User: Which surface does this nanobody cover on its target, a DUF3283 family protein from Motilimonas?

Target: MKQSYNLALLPSDEKQGIEVDKQAAYDVWKVQTGEQPEFYLEQQKAKFNSEQALAIYVQGIEKYKKMPA

Starting binder: QVQLQESGGGLVAAGGSLRLSCAASGNISFFAAVGWYRQAPGKERELVASIISGWVRVYADSVKGRFTISRDNAKNTVYLAMASLKPEDTAVYYCAAGRWAFDDDEPDFDFEYLYWGQGTQVTVSS

The predicted pose of the binder on its target:
């Protein structure tokens, strides 16, 4: 069942962190569905120029690779 | 598969407190959203509180300042501390865990809740 949150009302730093986490989940999904190769995740890391954003992304791809199907 | 089991519900007087627990059979830290929903008779199920991305806490306006969501990753458990309870908090409370919902295009801000507990009844008497 899908449920929507209005995340636009969150503080900017929380919203930005959630957006990075969502990108990590989306990129993992693309790799797991075969739309992108595994090395795609390493390529995507280059898009982040903040240590904080990169850390959120790296933690995200690790946890979403392990999520039960 | 992940199984979720709520506990801690019961009958409590208005102004009282309860703490709900949700034990998971799998690692809940892997989910994009873990939290609590409730459904009162004749009403739609509504969000109570959720932890998003592992660290952002979201609450329904009706419970802000009274309810606190937390989790213990070592125990694989999510909690809902409820204080200053009111008769309108009477409902079945459900624990739920979900992932980011994706269409074929771009990421959304939506979640797909894959696992639900059986629910625990909370009844607040006046």
């Amino acid at each position: 069942m899908k449920q929507s949150y209005n995340l636009a009302l969150l503080p900017s730093d929380e919203k930005q962190g959630i957006e990075v986490d969502k990108q990590a989940a989306y990129d993992v999904w693309k790799v797991q569905t075969g739309e992108q190769p595994e090395f795609y995740l390493e390529q995507q890391k280059a898009k982040f120029n903040s240590e904080q954003a990169l850390a959120i992304y790296v933690q995200g791809i690790e946890k979403y690779k392990k999520m039960p199907a | 598969q992940v199984q979720l089991q709520e506990s801690g519900g019961g009958l409590v007087a208005a102004g009282g407190s309860l703490r709900l627990s949700c034990a998971a059979s799998g690692n809940i830290s892997f989910f994009a959203a873990v939290g609590w929903y409730r459904q009162a008779p004749g009403k739609e199920r509504e969000l109570v509180a959720s932890i998003i991305s592992g660290w952002v806490r979201v609450y329904a306006d009706s419970v802000k300042g009274r309810f606190t969501i937390s989790r213990d990753n070592a125990k694989n458990t999510v909690y809902l501390a409820m204080a200053s309870l009111k008769p309108e908090d009477t409902a079945v409370y459900y624990c739920a865990a979900g992932r980011w919902a994706f269409d074929d295009d771009e990421p959304d801000f939506d979640f797909e809740y894959l696992y639900w507990g059986q629910g625990t009844q909370v009844t607040v008497s006046s």

Model: It covers the target's N-terminal strand, M1 to Y5, a helical face running from E14 to W29, and the C-terminal stretch from K63 to P68. CDR3 pairs with the strand and reaches across the helix, CDR2 sits by Y5 and I18, and CDR1 meets the C-terminal stretch. Numbering is sequential along each chain, not by an antibody scheme. All structures and binding outcomes here are computed, and none has been measured.

User: Binder F102 in CDR3 lies against target K22, A25, Y26 and W29. Suppose someone swapped in F102H. Would that be an upgrade for binding?

Model: No, the prediction is more of a wash, so the starting design remains the running best. Histidine keeps A25 and W29 but loses K22 and Y26, suggesting that a smaller ring covers enough of this patch.

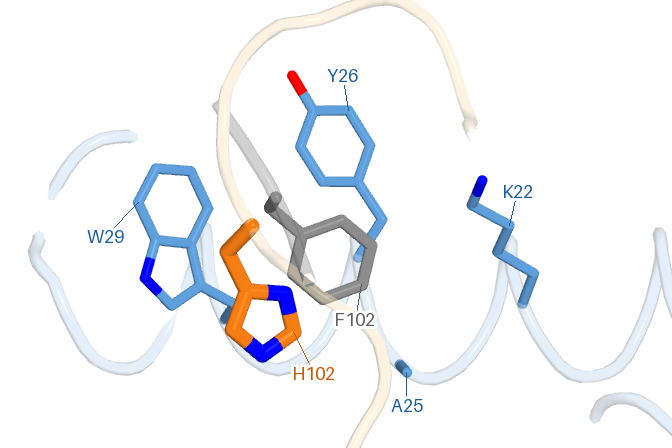
F102H beside target K22, A25, Y26 and W29, with the old side chain gray, the new one orange and target residues blue. Here and below, any dashes link polar atoms that lie close in one sampled model; some don't hold up in repeat predictions, and the text doesn't count them.

User: Binder S53 in CDR2 hydrogen-bonds to target D21 and, through its backbone, K63, while Y115 in CDR3 grazes P68 and A69. Is binding lost with S53M/Y115T?

Model: Yes, predicted binding declines. Methionine touches target G17, I18 and D21 without either hydrogen bond, and threonine makes no lasting contact. Losing serine's polar contacts is a plausible cause, though the substitutions aren't separated.

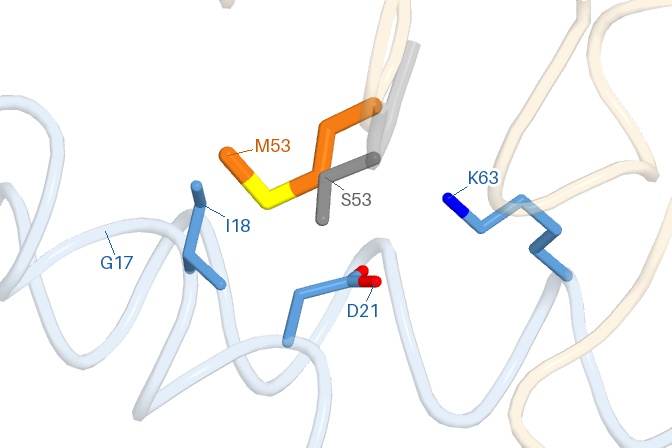
S53M with target G17, I18, D21 and K63.

User: Binder F109 in CDR3 rests on target L7 and E19. Does the F109I mutant bind less well than the running best?

Model: No, just as well in the model. Isoleucine contacts target Y5, L7 and I18 and forms a backbone hydrogen bond with Y5, which may offset losing the ring.

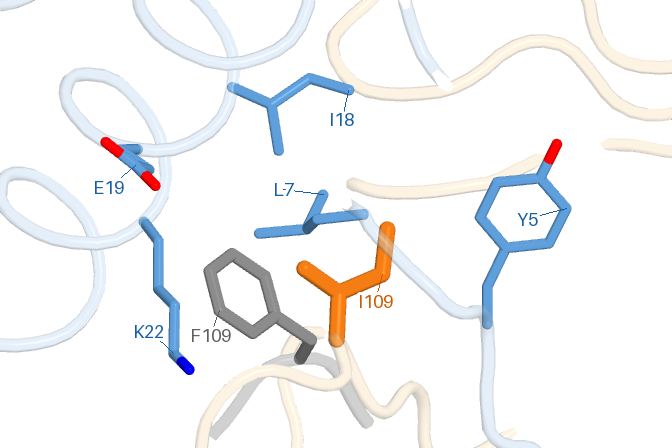
F109I with target Y5, L7, I18, E19 and K22.

User: Does F109L, replacing that same ring by target L7 and E19, improve binding?

Model: No, it's predicted to be roughly neutral. Leucine also pairs with the backbone of target Y5 and touches L7 and I18, so this position apparently doesn't need an aromatic.

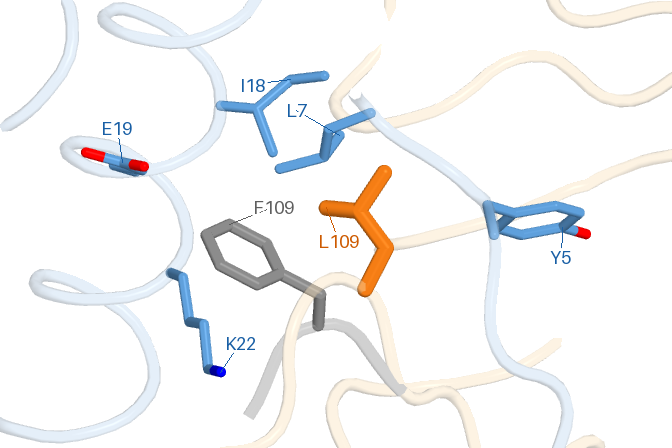
F109L with target Y5, L7, I18, E19 and K22.

User: Binder S29 in CDR1 only brushes target K63. Say whether S29Q hurts or helps binding.

Model: Neither, by the prediction. Glutamine is just as marginal a contact, probably because the position lies at the rim.

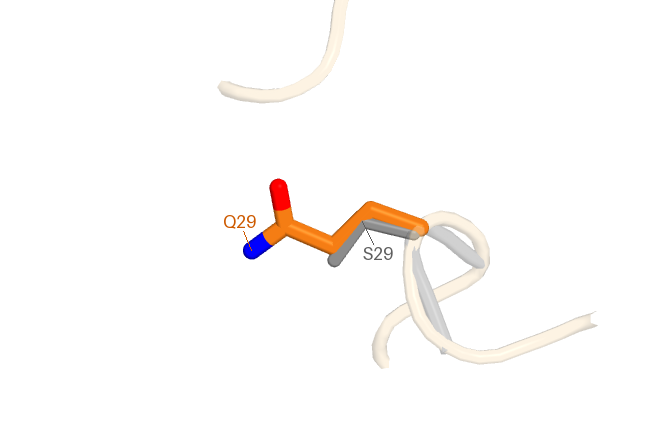
S29Q, with no target residue close enough to draw.

User: Suppose someone swapped in F109Q, again replacing the ring against target L7 and E19. Would that be an upgrade?

Model: Yes, a predicted upgrade, and it becomes the running best. Glutamine sits by target K2 and Q3, hydrogen-bonding to the Q3 backbone. Binder D110 trades its hydrogen bond to target S4 for one to the Y5 backbone and now touches L7. The gain may come from this rearrangement along the strand, whose backbone suits an amide partner.

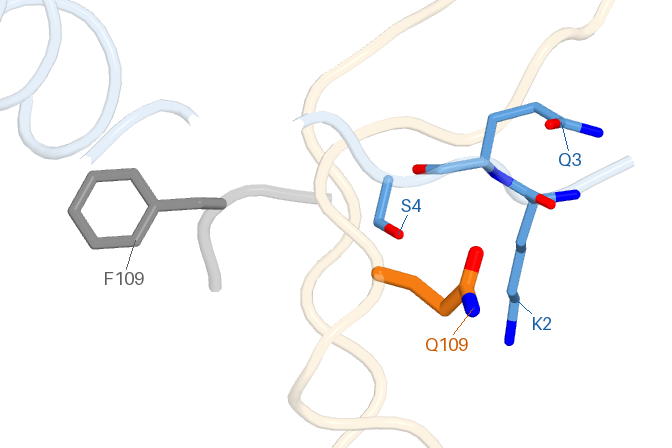
F109Q with target K2, Q3 and S4, the old binder laid onto the new pose.

User: Binder Y115 now hydrogen-bonds to the backbone of target A69. Is binding lost with Y115F?

Model: No, predicted binding is preserved. Without the hydroxyl, the ring only skims A69, so that bond seems dispensable.

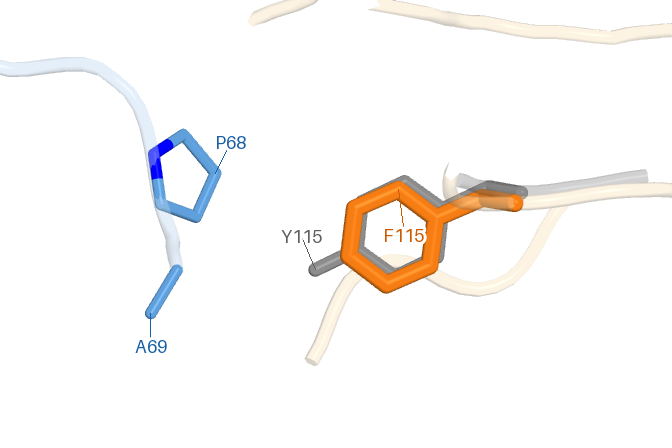
Y115F with target P68 and A69.

User: Binder V56 in CDR2 touches target L10, E14 and I18, and Y115 has its bond to A69. Does V56L/Y115R bind less well than the running best?

Model: No, it's expected to bind just as well. Leucine keeps valine's partners and arginine keeps the A69 bond, while binder S50 and D110 lose hydrogen bonds to target Y5. Both substitutions seem tolerated, but neither is carried forward.

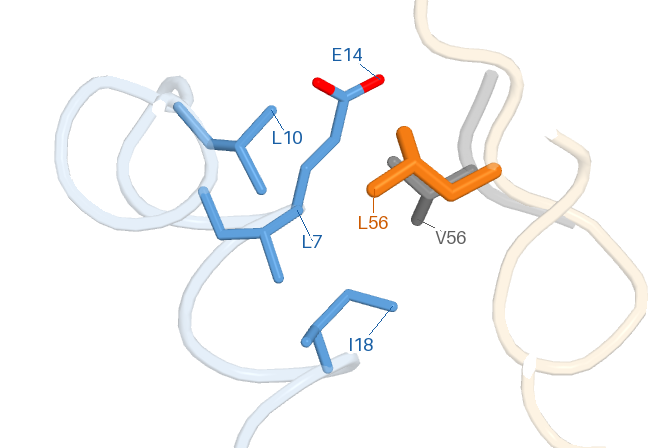
V56L with target L7, L10, E14 and I18.

User: Binder W55 in CDR2 lies over target E14 and G17. Does W55R improve binding?

Model: No, it makes predicted binding worse. Arginine hardly reaches target G17 and I18 and forms no salt bridge with E14, and binder Y37 and S50 lose hydrogen bonds to Y5. A ring probably covers the flat spot at glycine better than a flexible, charged chain.

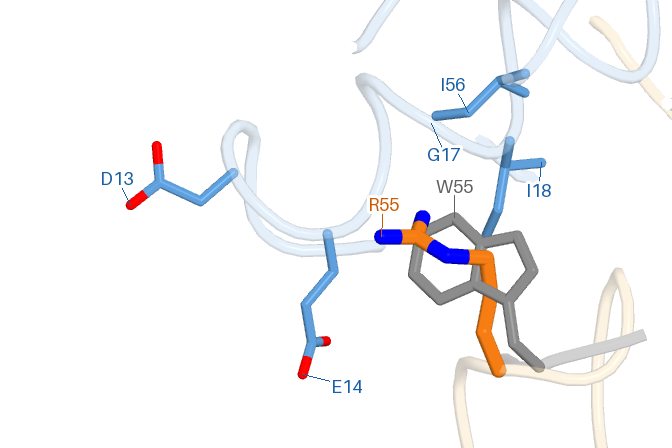
W55R with target D13, E14, G17, I18 and I56.

User: Binder W100 in CDR3 contacts target L7, I18, K22 and A25 and hydrogen-bonds to D21, while S53 bonds to D21 and K63. Say whether S53N/W100Y hurts or helps.

Model: It hurts badly in the prediction, leaving no reliable bound arrangement to inspect. Disturbing both partners of target D21 while shrinking a central ring could explain it, but neither substitution can be blamed alone.

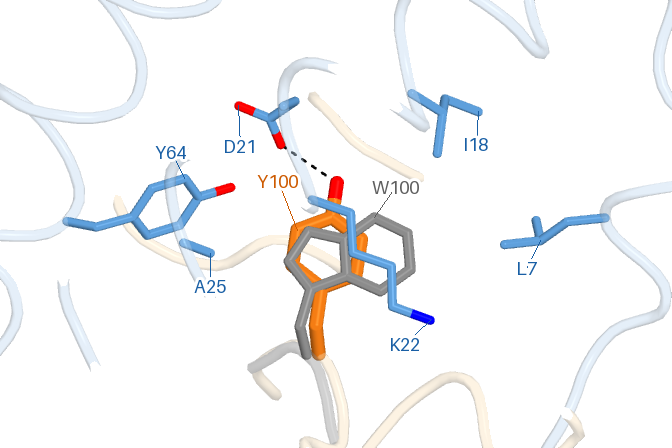
W100Y with target L7, I18, D21, K22, A25 and Y64.

User: Binder A32 in CDR1 touches target Y64, and E106 in CDR3 grazes K2. Suppose someone swapped in A32Y/E106Q. Would that be an upgrade?

Model: No, a large predicted downgrade, and the model can't place the binder with confidence. Tyrosine may be too bulky for alanine's space, although losing a negative charge near target K2 could also matter.

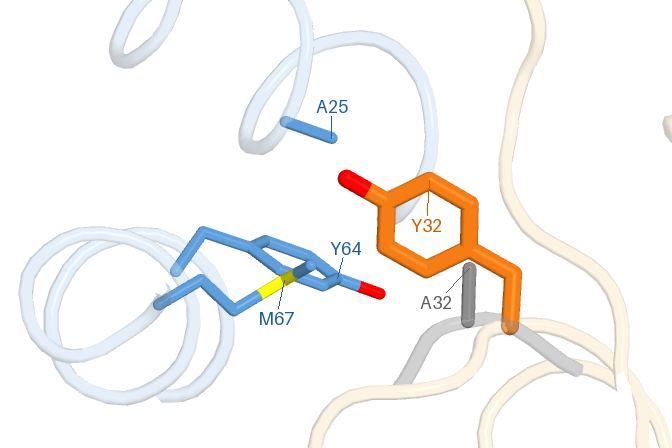
A32Y with target A25, Y64 and M67.

User: Binder Q109 sits by target K2 and Q3, and F111 in CDR3 pairs with the Q3 backbone while touching Y5 and L7. Is binding lost with Q109I/F111V?

Model: No, predicted binding is gained, making this the running best. Isoleucine pairs with the backbone of target Y5 and contacts L7, I18 and K22. Valine keeps the Q3 pairing and Y5 contact, and binder framework residues Y37 and L47 gain contacts with Q3. Beta-branched residues favor strands, which may help here. Isoleucine was neutral beside F111 earlier, so the combination may matter, but valine isn't tested alone.

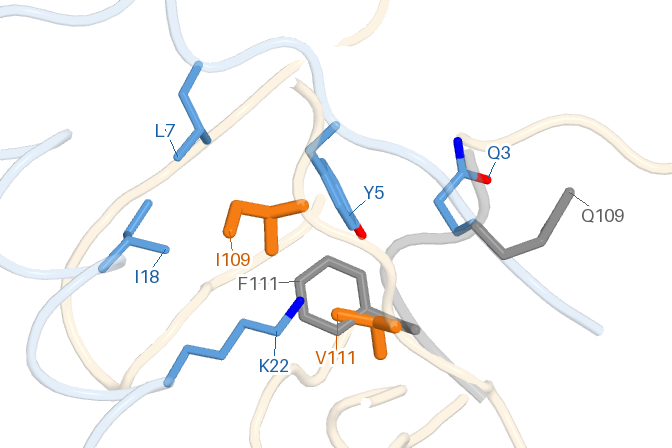
Q109I/F111V with target Q3, Y5, L7, I18 and K22, the old binder laid onto the new pose.

User: Binder F30 in CDR1 rests on target K66 and M67, and S53 hydrogen-bonds to D21. Does F30Y/S53N bind less well than the running best?

Model: Yes, less well in the model. Tyrosine keeps those contacts and adds target K63, while asparagine touches I18 and D21 without the hydrogen bond. Every mutant replacing S53 has fared worse, which points to serine, though each carries another substitution.

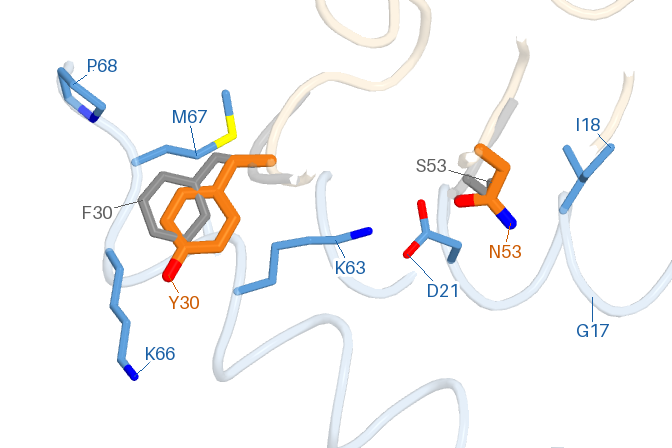
F30Y/S53N with target G17, I18, D21, K63, K66, M67 and P68.

User: Binder A101 in CDR3 hydrogen-bonds through its backbone to target K22. Does A101I improve binding?

Model: Yes, predicted binding improves, and this becomes the running best. Isoleucine keeps that bond and reaches target K2, while binder E112 shifts from K2 to M1. The larger side chain probably adds nonpolar contact along the lysine's carbon chain.

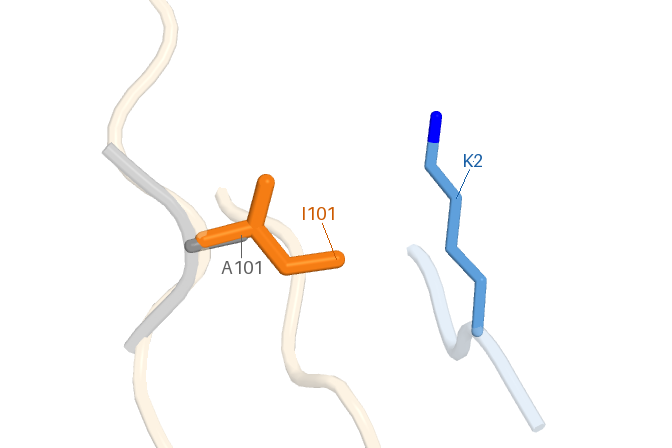
A101I with target K2.

User: Binder W55 touches target E14, and D110 in CDR3 has a salt bridge with K2 and a hydrogen bond to S4. Say whether W55F/D110E hurts or helps.

Model: Neither, as modelled. Phenylalanine contacts target G17 and I56, consistent with a ring suiting this spot. Glutamate still touches S4 but loses both polar bonds, and binder S53 regains its backbone bond to target K63, perhaps compensating.

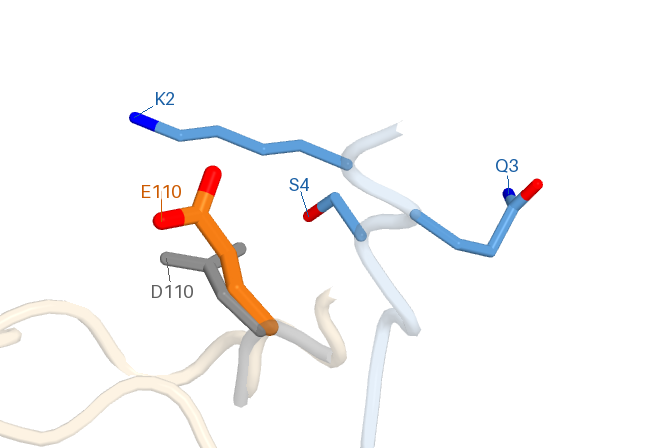
D110E with target K2, Q3 and S4.

User: Suppose someone swapped in only D110E, replacing the aspartate bonded to target K2 and S4. Would that be an upgrade?

Model: No, the prediction is a wash. This time glutamate keeps both the salt bridge and the hydrogen bond, so either acid seems to fit.

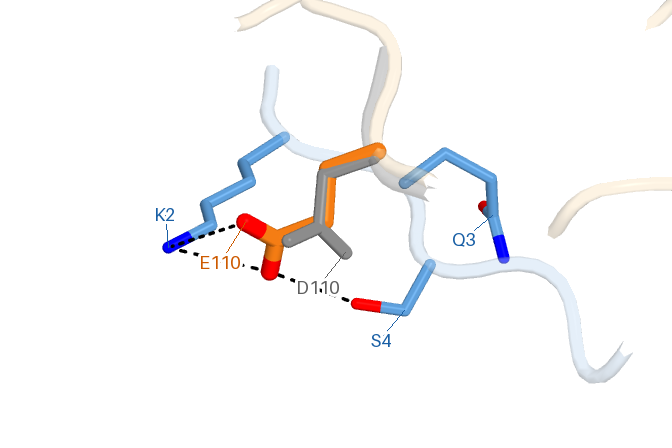
D110E on its own, with target K2, Q3 and S4.

User: Which design is best overall?

Model: The one carrying A101I/F109I/F111V relative to the start. It has a confidently modelled interface and is predicted to bind far better than the starting design.

Final binder: QVQLQESGGGLVAAGGSLRLSCAASGNISFFAAVGWYRQAPGKERELVASIISGWVRVYADSVKGRFTISRDNAKNTVYLAMASLKPEDTAVYYCAAGRWIFDDDEPDIDVEYLYWGQGTQVTVSS

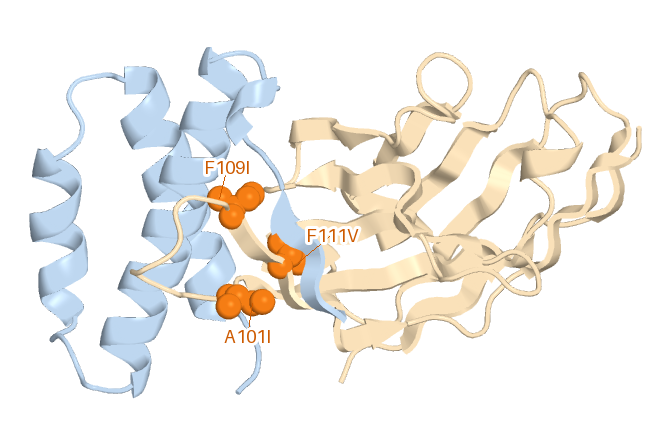
The whole final complex, with the target pale blue, the binder pale orange and side chains that differ from the start as orange spheres.

User: What does this target want from a binder?

Model: The predictions favor a CDR3 that extends the target's N-terminal strand, with binder I109, V111 and Y113 pairing with the backbone of target Y5, Q3 and M1. They favor beta-branched residues at binder 109 and 111 together, isoleucine at 101 against target K2, and either acid at 110. Binder S50 and Y113 also hydrogen-bond to target Y5.

On the helix, they favor keeping binder W100 over target I18, K22 and A25, a small hydroxyl at 53 for target D21, an aromatic at 55, an aliphatic residue at 56 and a ring at 102. Binder F30 covers the C-terminal stretch, while positions 29 and 115 look permissive.

They disfavor arginine at binder 55. Larger residues at 53, W100Y and A32Y/E106Q also look risky, though that evidence comes only from paired substitutions.